Substitutions in a nanobody against a rhodanese-related sulfurtransferase

The target is a rhodanese-related sulfurtransferase from Alphaproteobacteria.

Target sequence: MDNNDLDWLANWYVRECNNDWEHSYGIKIDTLDNPGWTIEIDLRETSLEGRPFEAKHGEPARDLDEWRELGSWWAAKADGVRFKAACGPTDLSSVIGVFRQWVESQKT

Starting nanobody, numbered sequentially along the chain: QLQLVESGGGLVQAGGSMRLSCAASGSISKSFMGWHRQAPGKQRELVAAIIFEIPLYDDSVKGRFTISRDNTKNTVYLQMNSLKVEDTAVYYCARLFLYGRYYDYWGQGTQVTVSS

Predicted complex (target, then binder):
């Protein structure tokens, strides 16, 4: 059921619903013109609120020329209030996976 | 056609601060924007970039420089603090494309000179 990251995200969304978060906040996925995707997840009132996340980016993000050659890149951060990520056109699943791994790491 | 115009450069003493601006002729809210610099006799190098709201920095400027943008003004900023003589360069604003069949758009540059 949760083998792909999008299905996992949908299930996480349902689990975090509390009769307020899904009305006031939520998840936004949008496009970039270089090209690529953004994802923004409001963490307020979720189990992730205030949880630490060390800003990171994918391997071969060591320099811009390498990113261009591969066409595959991502970067993510969180500030306790929002998780924000950006990625290349084929990398949306990767950044959802980064979020998933973080959420799962916060469970004991 | 998108045009990028840098401003705010000039002469500053080491240890000082300076803010560069890059005005775009159109929307940059969905763009990977960057500041590059080119010192005499050196290749143009990435200094800082911002995509979405995620800043990226070269190690030589981390903690001293801050990139930001104001999408309502279609403007990117580079706040440069604790400037060093080594920061002397022409600074260029760019709209960067990360998919191999696309071309970057560049401004004409603004000179930053840091004196000892």
């Amino acid at each position: 059921m949760d083998n792909n990251d999008l299905d996992w995200l949908a299930n996480w969304y349902v689990r975090e619903c509390n009769n307020d978060w899904e009305h006031s906040y939520g998840i936004k996925i949008d496009t970039l013109d270089n090209p690529g995707w953004t994802i923004e997840i409001d963490l307020r009132e979720t189990s992730l609120e205030g949880r630490p996340f060390e800003a990171k980016h994918g391997e071969p993000a060591r320099d811009l020329d390498e990113w261009r050659e591969l066409g595959s890149w991502w970067a993510a951060k969180a500030d306790g209030v929002r998780f924000k990520a950006a990625c290349g056109p084929t990398d949306l699943s990767s950044v959802i996976g980064v979020f998933r791994q973080w959420v799962e790491s916060q469970k004991t | 056609q998108l045009q990028l115009v840098e401003s705010g450069g000039g002469l500053v003493q080491a240890g000082g601060s300076m803010r560069l601006s890059c005005a775009a002729s159109g929307s940059i809210s969905k763009s990977f924007m960057g500041w590059h610099r080119q010192a005499p006799g050196k290749q143009r190098e990435l200094v800082a970039a911002i995509i979405f709201e995620i800043p990226l920095y070269d190690d030589s400027v981390k903690g001293r420089f801050t990139i930001s943008r104001d999408n309502t003004k279609n403007t990117v900023y580079l706040q440069m603090n604790s400037l060093k003589v080594e920061d002397t360069a022409v600074y260029y604003c760019a709209r960067l494309f990360l998919y191999g069949r696309y071309y970057d758009y560049w401004g004409q540059g603004t000179q930053v000179t840091v004196s000892s």

All structures and effects on binding described here are computed predictions, not measurements.

Could L96Y give the binder a tighter hold on the target? No, the predicted hold stays similar to that of the starting design, which serves as the reference. In CDR3, tyrosine rests against target Leu64 as leucine does, and an added backbone hydrogen bond to target Asn34 brings no clear benefit.

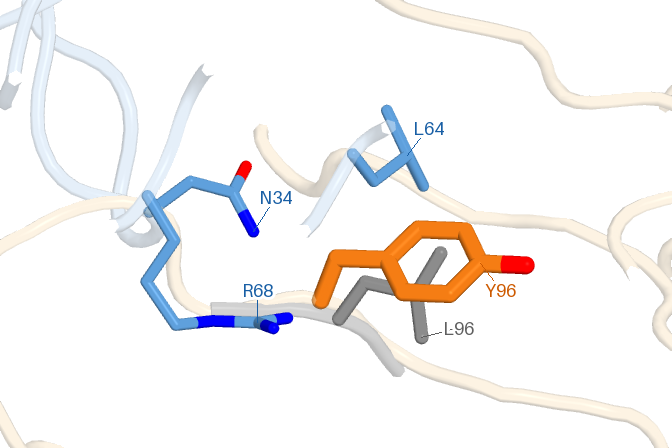
L96Y, with the old side chain in gray, the new one in orange, and target Asn34, Leu64 and Arg68 in blue. The close-ups each come from a single predicted structure, whose polar contacts are dashed; the text follows the consensus of the predictions, so the two can differ.

Is R95Y an upgrade? No, it is predicted to be more of a sidegrade. Arg95 in CDR3 forms a salt bridge with target Asp33. Tyrosine lies against that aspartate and hydrogen bonds to its side chain and backbone, which may make up for the lost charge pairing.

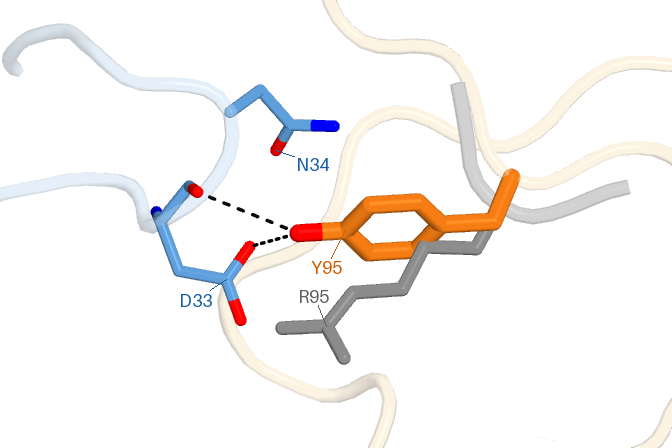
R95Y beside target Asp33 and Asn34.

What's the likely effect of G100N? Likely no real change in predicted binding. Neither glycine nor asparagine at this CDR3 position keeps a steady contact with the target, so the added amide appears to go unused.

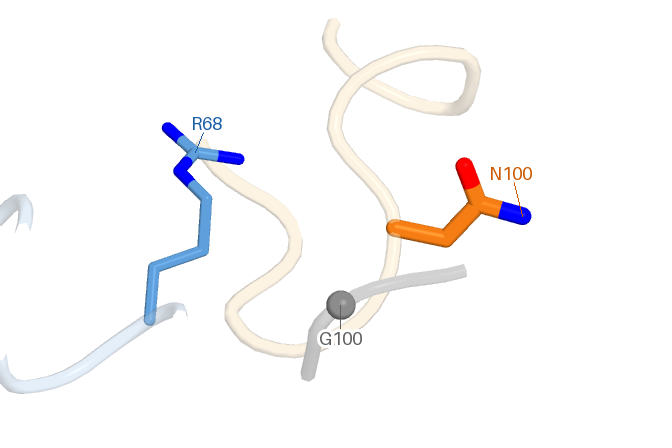
G100N near target Arg68.

With the Y99M variant, does the binder become less sticky toward the target? No, it is modelled as about equally sticky. Tyr99 in CDR3 lies against target Pro35, Gly71 and Pro89. Methionine retains only Pro35, so the ring's wider reach seems dispensable here.

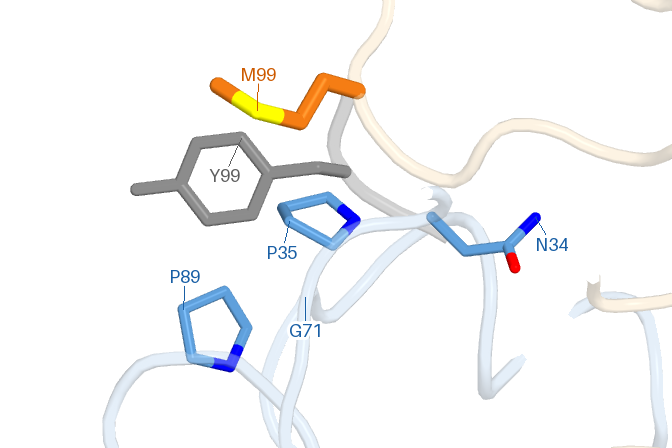
Y99M with target Asn34, Pro35, Gly71 and Pro89.

Would the binder bind better or worse after I54Q? Neither, predicted binding is similar. Ile54 in CDR2 covers target strand residues Ala75, Lys77 and Ala85, whereas polar glutamine finds no lasting partner. Other contacts rearrange and may compensate, with binder Phe52 picking up target Ala75.

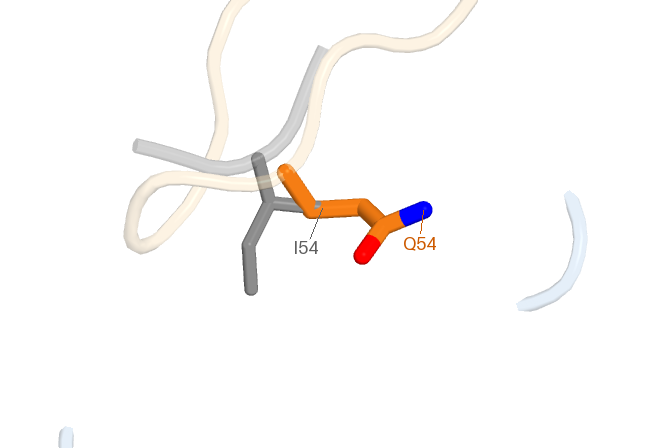
I54Q, with the old binder laid onto the new pose.

Could D104L tighten the binder's hold? No, a looser hold is predicted. Asp104 in CDR3 forms a salt bridge with Arg68 on a target helix. Leucine gives this up and meets target Leu64, which binder Leu96 stops touching. The nonpolar contact seems a poor trade for the charge pair.

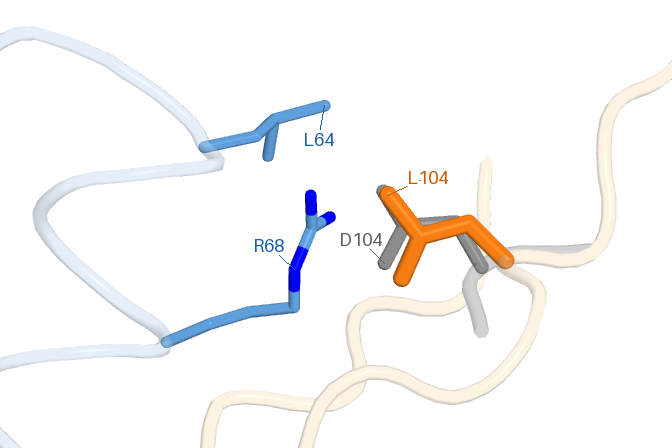
D104L beside target Leu64 and Arg68.

Is G100P an upgrade? Yes, a predicted upgrade, and this variant becomes the reference. Where glycine has no steady partner, proline only grazes target Arg68, Glu69 and Gly71. Nearby, binder Leu98 gains contact with target Arg68 and binder Tyr102 with target Pro35, though some packing elsewhere is lost. Proline restricts the backbone and may settle CDR3 into a useful shape that asparagine does not encourage.

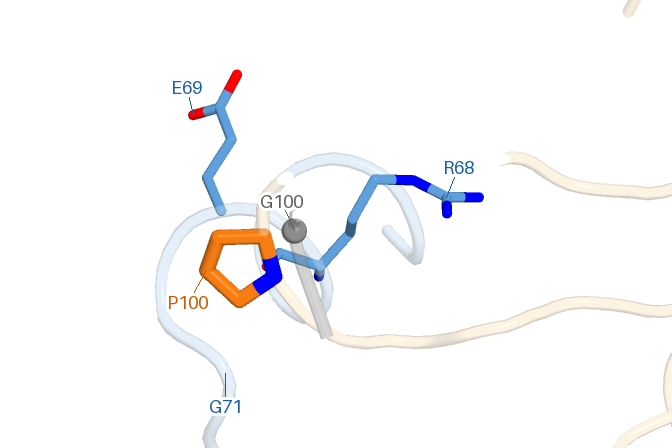
G100P with target Arg68, Glu69 and Gly71.

What's the likely effect of I51V? Likely a gain in predicted binding, and the substitution joins G100P in the reference. In CDR2, valine sits against the same hydrophobic target residues as isoleucine: Leu32, Trp73 and Ala86. The smaller side chain may fit more comfortably, but the contacts do not explain the gain.

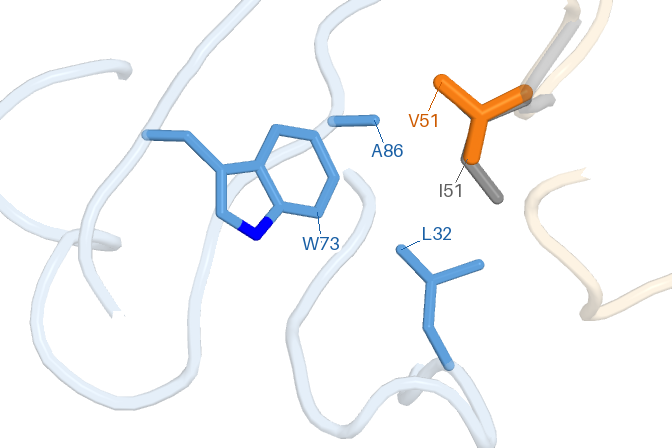
I51V among target Leu32, Trp73 and Ala86.

Does Y99L make the binder less sticky? Yes, it is predicted to be less sticky than the reference. Leucine keeps target Pro35 but loses Gly71 and Pro89, and binder Arg95 loses hydrogen bonds to target Asp33 and Asn34. Methionine gives up the same packing without penalty, so the cost may lie in the disturbance elsewhere in CDR3.

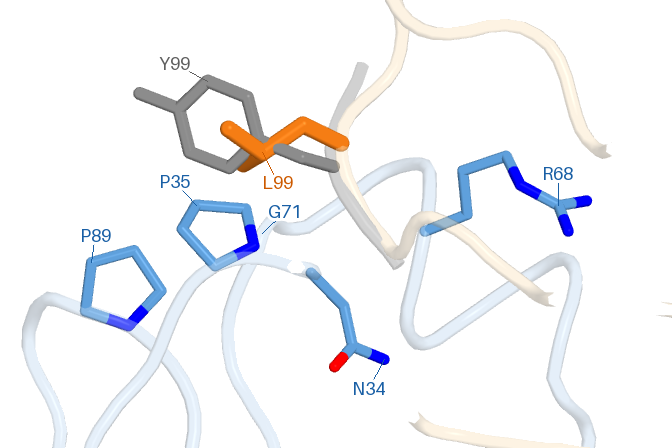
Y99L with target Asn34, Pro35, Arg68, Gly71 and Pro89.

Would binding be better or worse after I54V? Far worse, according to the prediction. Valine loses this CDR2 position's contacts with target Ala75, Lys77, Lys84 and Ala85, while binder Val51 comes away from target Leu32 and Ala86. Glutamine also loses its local contacts yet is tolerated in the starting design, so the wider loosening of CDR2, now shortened at both positions, may be what matters.

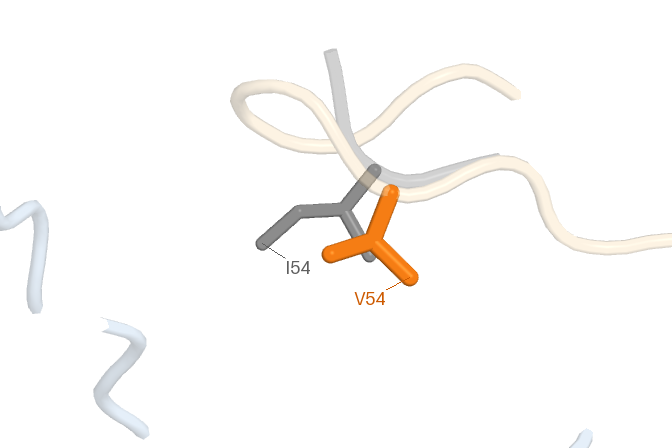
I54V, with the old binder superimposed on the new pose.

Could L96R give the binder a tighter hold? Yes, a tighter hold is predicted, and the reference now carries I51V+L96R+G100P. Before this substitution, binder Leu96 only brushes the target. Arginine lies along target Leu64 and forms a salt bridge with Asp65 on the same helix, while binder Leu98 gains a backbone hydrogen bond with target Asn34. A long chain ending in a positive charge plausibly suits these adjacent nonpolar and acidic residues in a way tyrosine cannot.

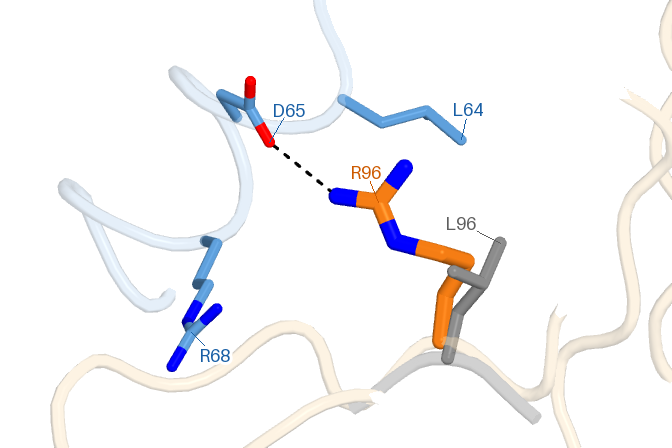
L96R beside target Leu64, Asp65 and Arg68.

Is Y102E an upgrade? No, it is a large predicted downgrade. Tyr102 in CDR3 leans on target Pro35 and makes a backbone hydrogen bond to target Arg68. Glutamate does neither, and binder Phe32 and Leu98 both lose target Trp67. The ring may therefore support packing beyond its own site.

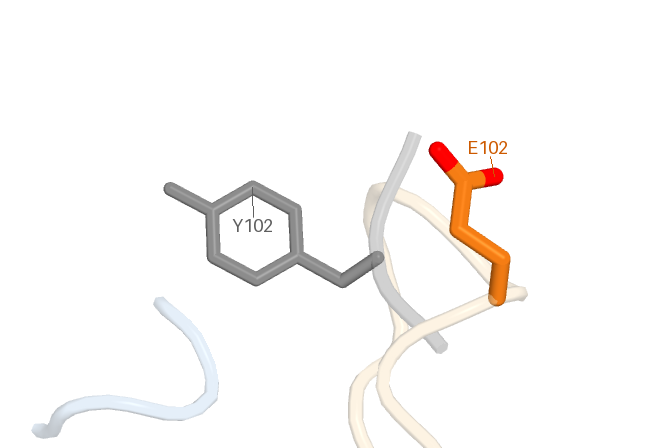
Y102E, with the old binder overlaid on the new pose.

What's the likely effect of P55E? Likely no real change in computed binding. Pro55 in CDR2 only skims target Lys77, and glutamate forms no steady contact despite its complementary charge.

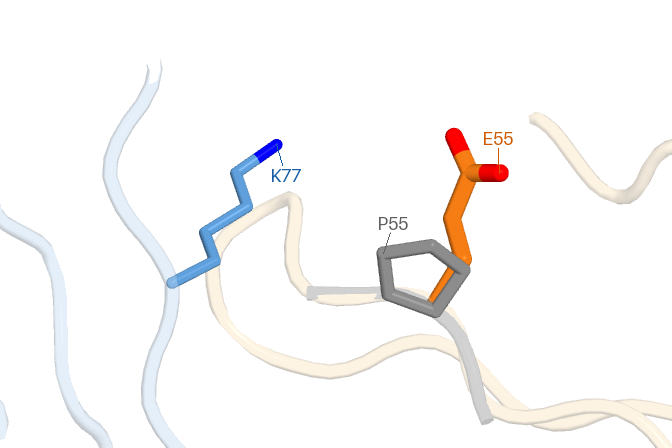
P55E near target Lys77.

With P100H, does the binder become less sticky? No, it is expected to be about as sticky, and proline stays. In the reference, binder Pro100 now rests against target Glu69 and Gly71. Histidine replaces this packing with a hydrogen bond between its backbone and that of target Arg68, apparently an even trade. Proline's rigidity is thus unlikely to be the only way to serve this position.

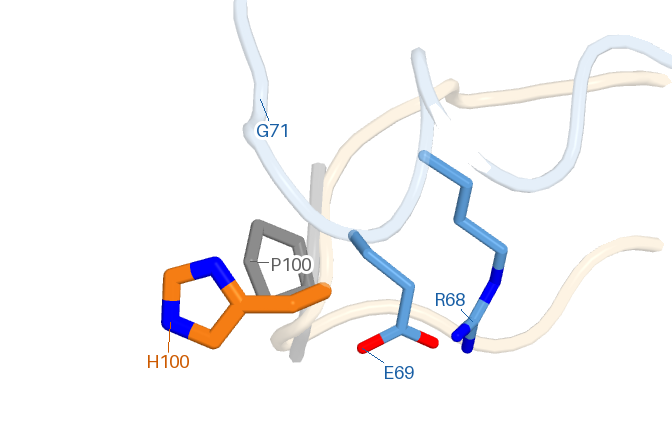
P100H with target Arg68, Glu69 and Gly71.

Would the binder bind better or worse after L98Y? Much worse, in the prediction. Leu98 in CDR3 nestles among target Trp67, Arg68 and Trp73, and its backbone hydrogen bonds to that of target Asn34. Tyrosine keeps the packing and adds target Leu64, but the hydrogen bond disappears and binder Arg96 loses Leu64. The larger ring may crowd the site, although the contact changes alone do not account for so large a drop.

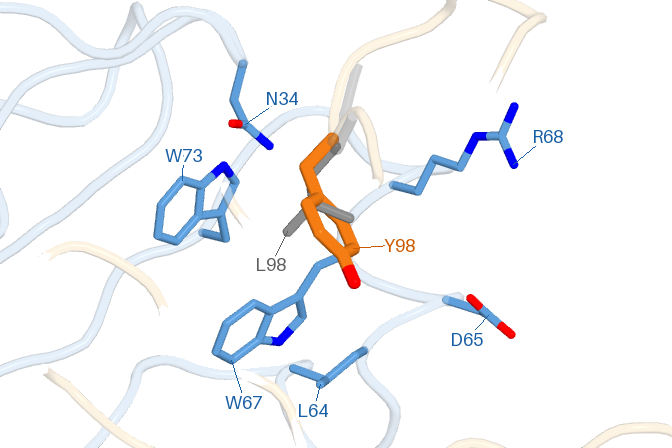
L98Y among target Asn34, Leu64, Asp65, Trp67, Arg68 and Trp73.

Could Y99L tighten the hold now that the reference carries Arg96? No, the modelled hold stays similar, and tyrosine is kept. Leucine touches target Pro35 and Gly71 but not Pro89. Binder Pro100 gains a backbone hydrogen bond to target Arg68, perhaps offsetting contacts lost by binder Arg96 and Leu98. The same substitution is unfavorable without Arg96, so its cost appears to depend on the surrounding loop.

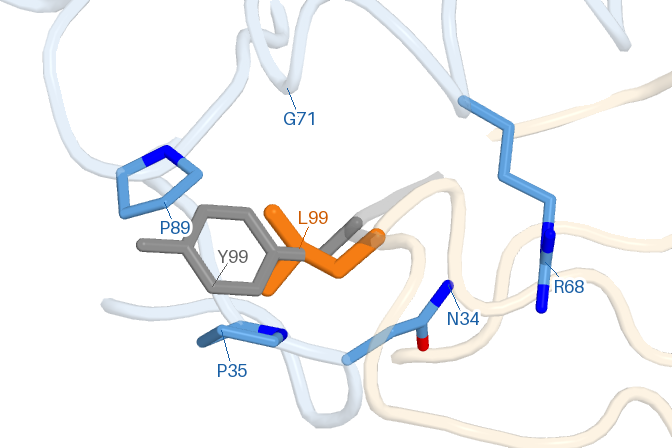
Y99L beside target Asn34, Pro35, Arg68, Gly71 and Pro89.

The best design in the series is I51V+L96R+G100P, which is predicted to bind far better than the start and has a confidently modelled interface.

Final sequence: QLQLVESGGGLVQAGGSMRLSCAASGSISKSFMGWHRQAPGKQRELVAAIVFEIPLYDDSVKGRFTISRDNTKNTVYLQMNSLKVEDTAVYYCARRFLYPRYYDYWGQGTQVTVSS

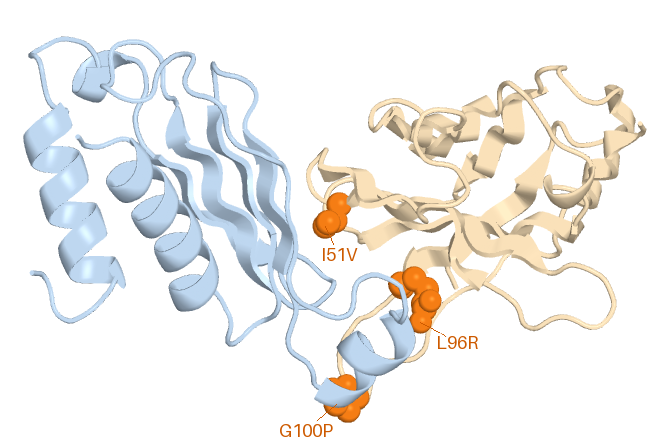
The whole final complex, with the target in pale blue, the binder in pale orange and the side chains that differ from the start as orange spheres.

Against this target, the predictions favor hydrophobic packing supported by matched charges. On the helix, binder Arg96 pairs with target Asp65 and binder Asp104 with target Arg68. Binder Leu98 fits against target Trp67 and Trp73, and valine is preferred to isoleucine at binder position 51. Isoleucine at binder position 54 covers the target strands, tyrosine at 102 meets target Pro35, and proline or histidine suits binder position 100. In CDR1, Lys30, Ser31 and Phe32 engage the target from Asp30 to Asn34, though no variant tests them.

The predictions argue against enlarging binder Leu98 to tyrosine, shortening Ile54 to valine, replacing Tyr102 with glutamate or trading the charge of Asp104 for leucine. Binder positions 55 and 95 tolerate the substitutions tried, while at 99 tyrosine is a safer choice than leucine, whose effect varies with the rest of the design.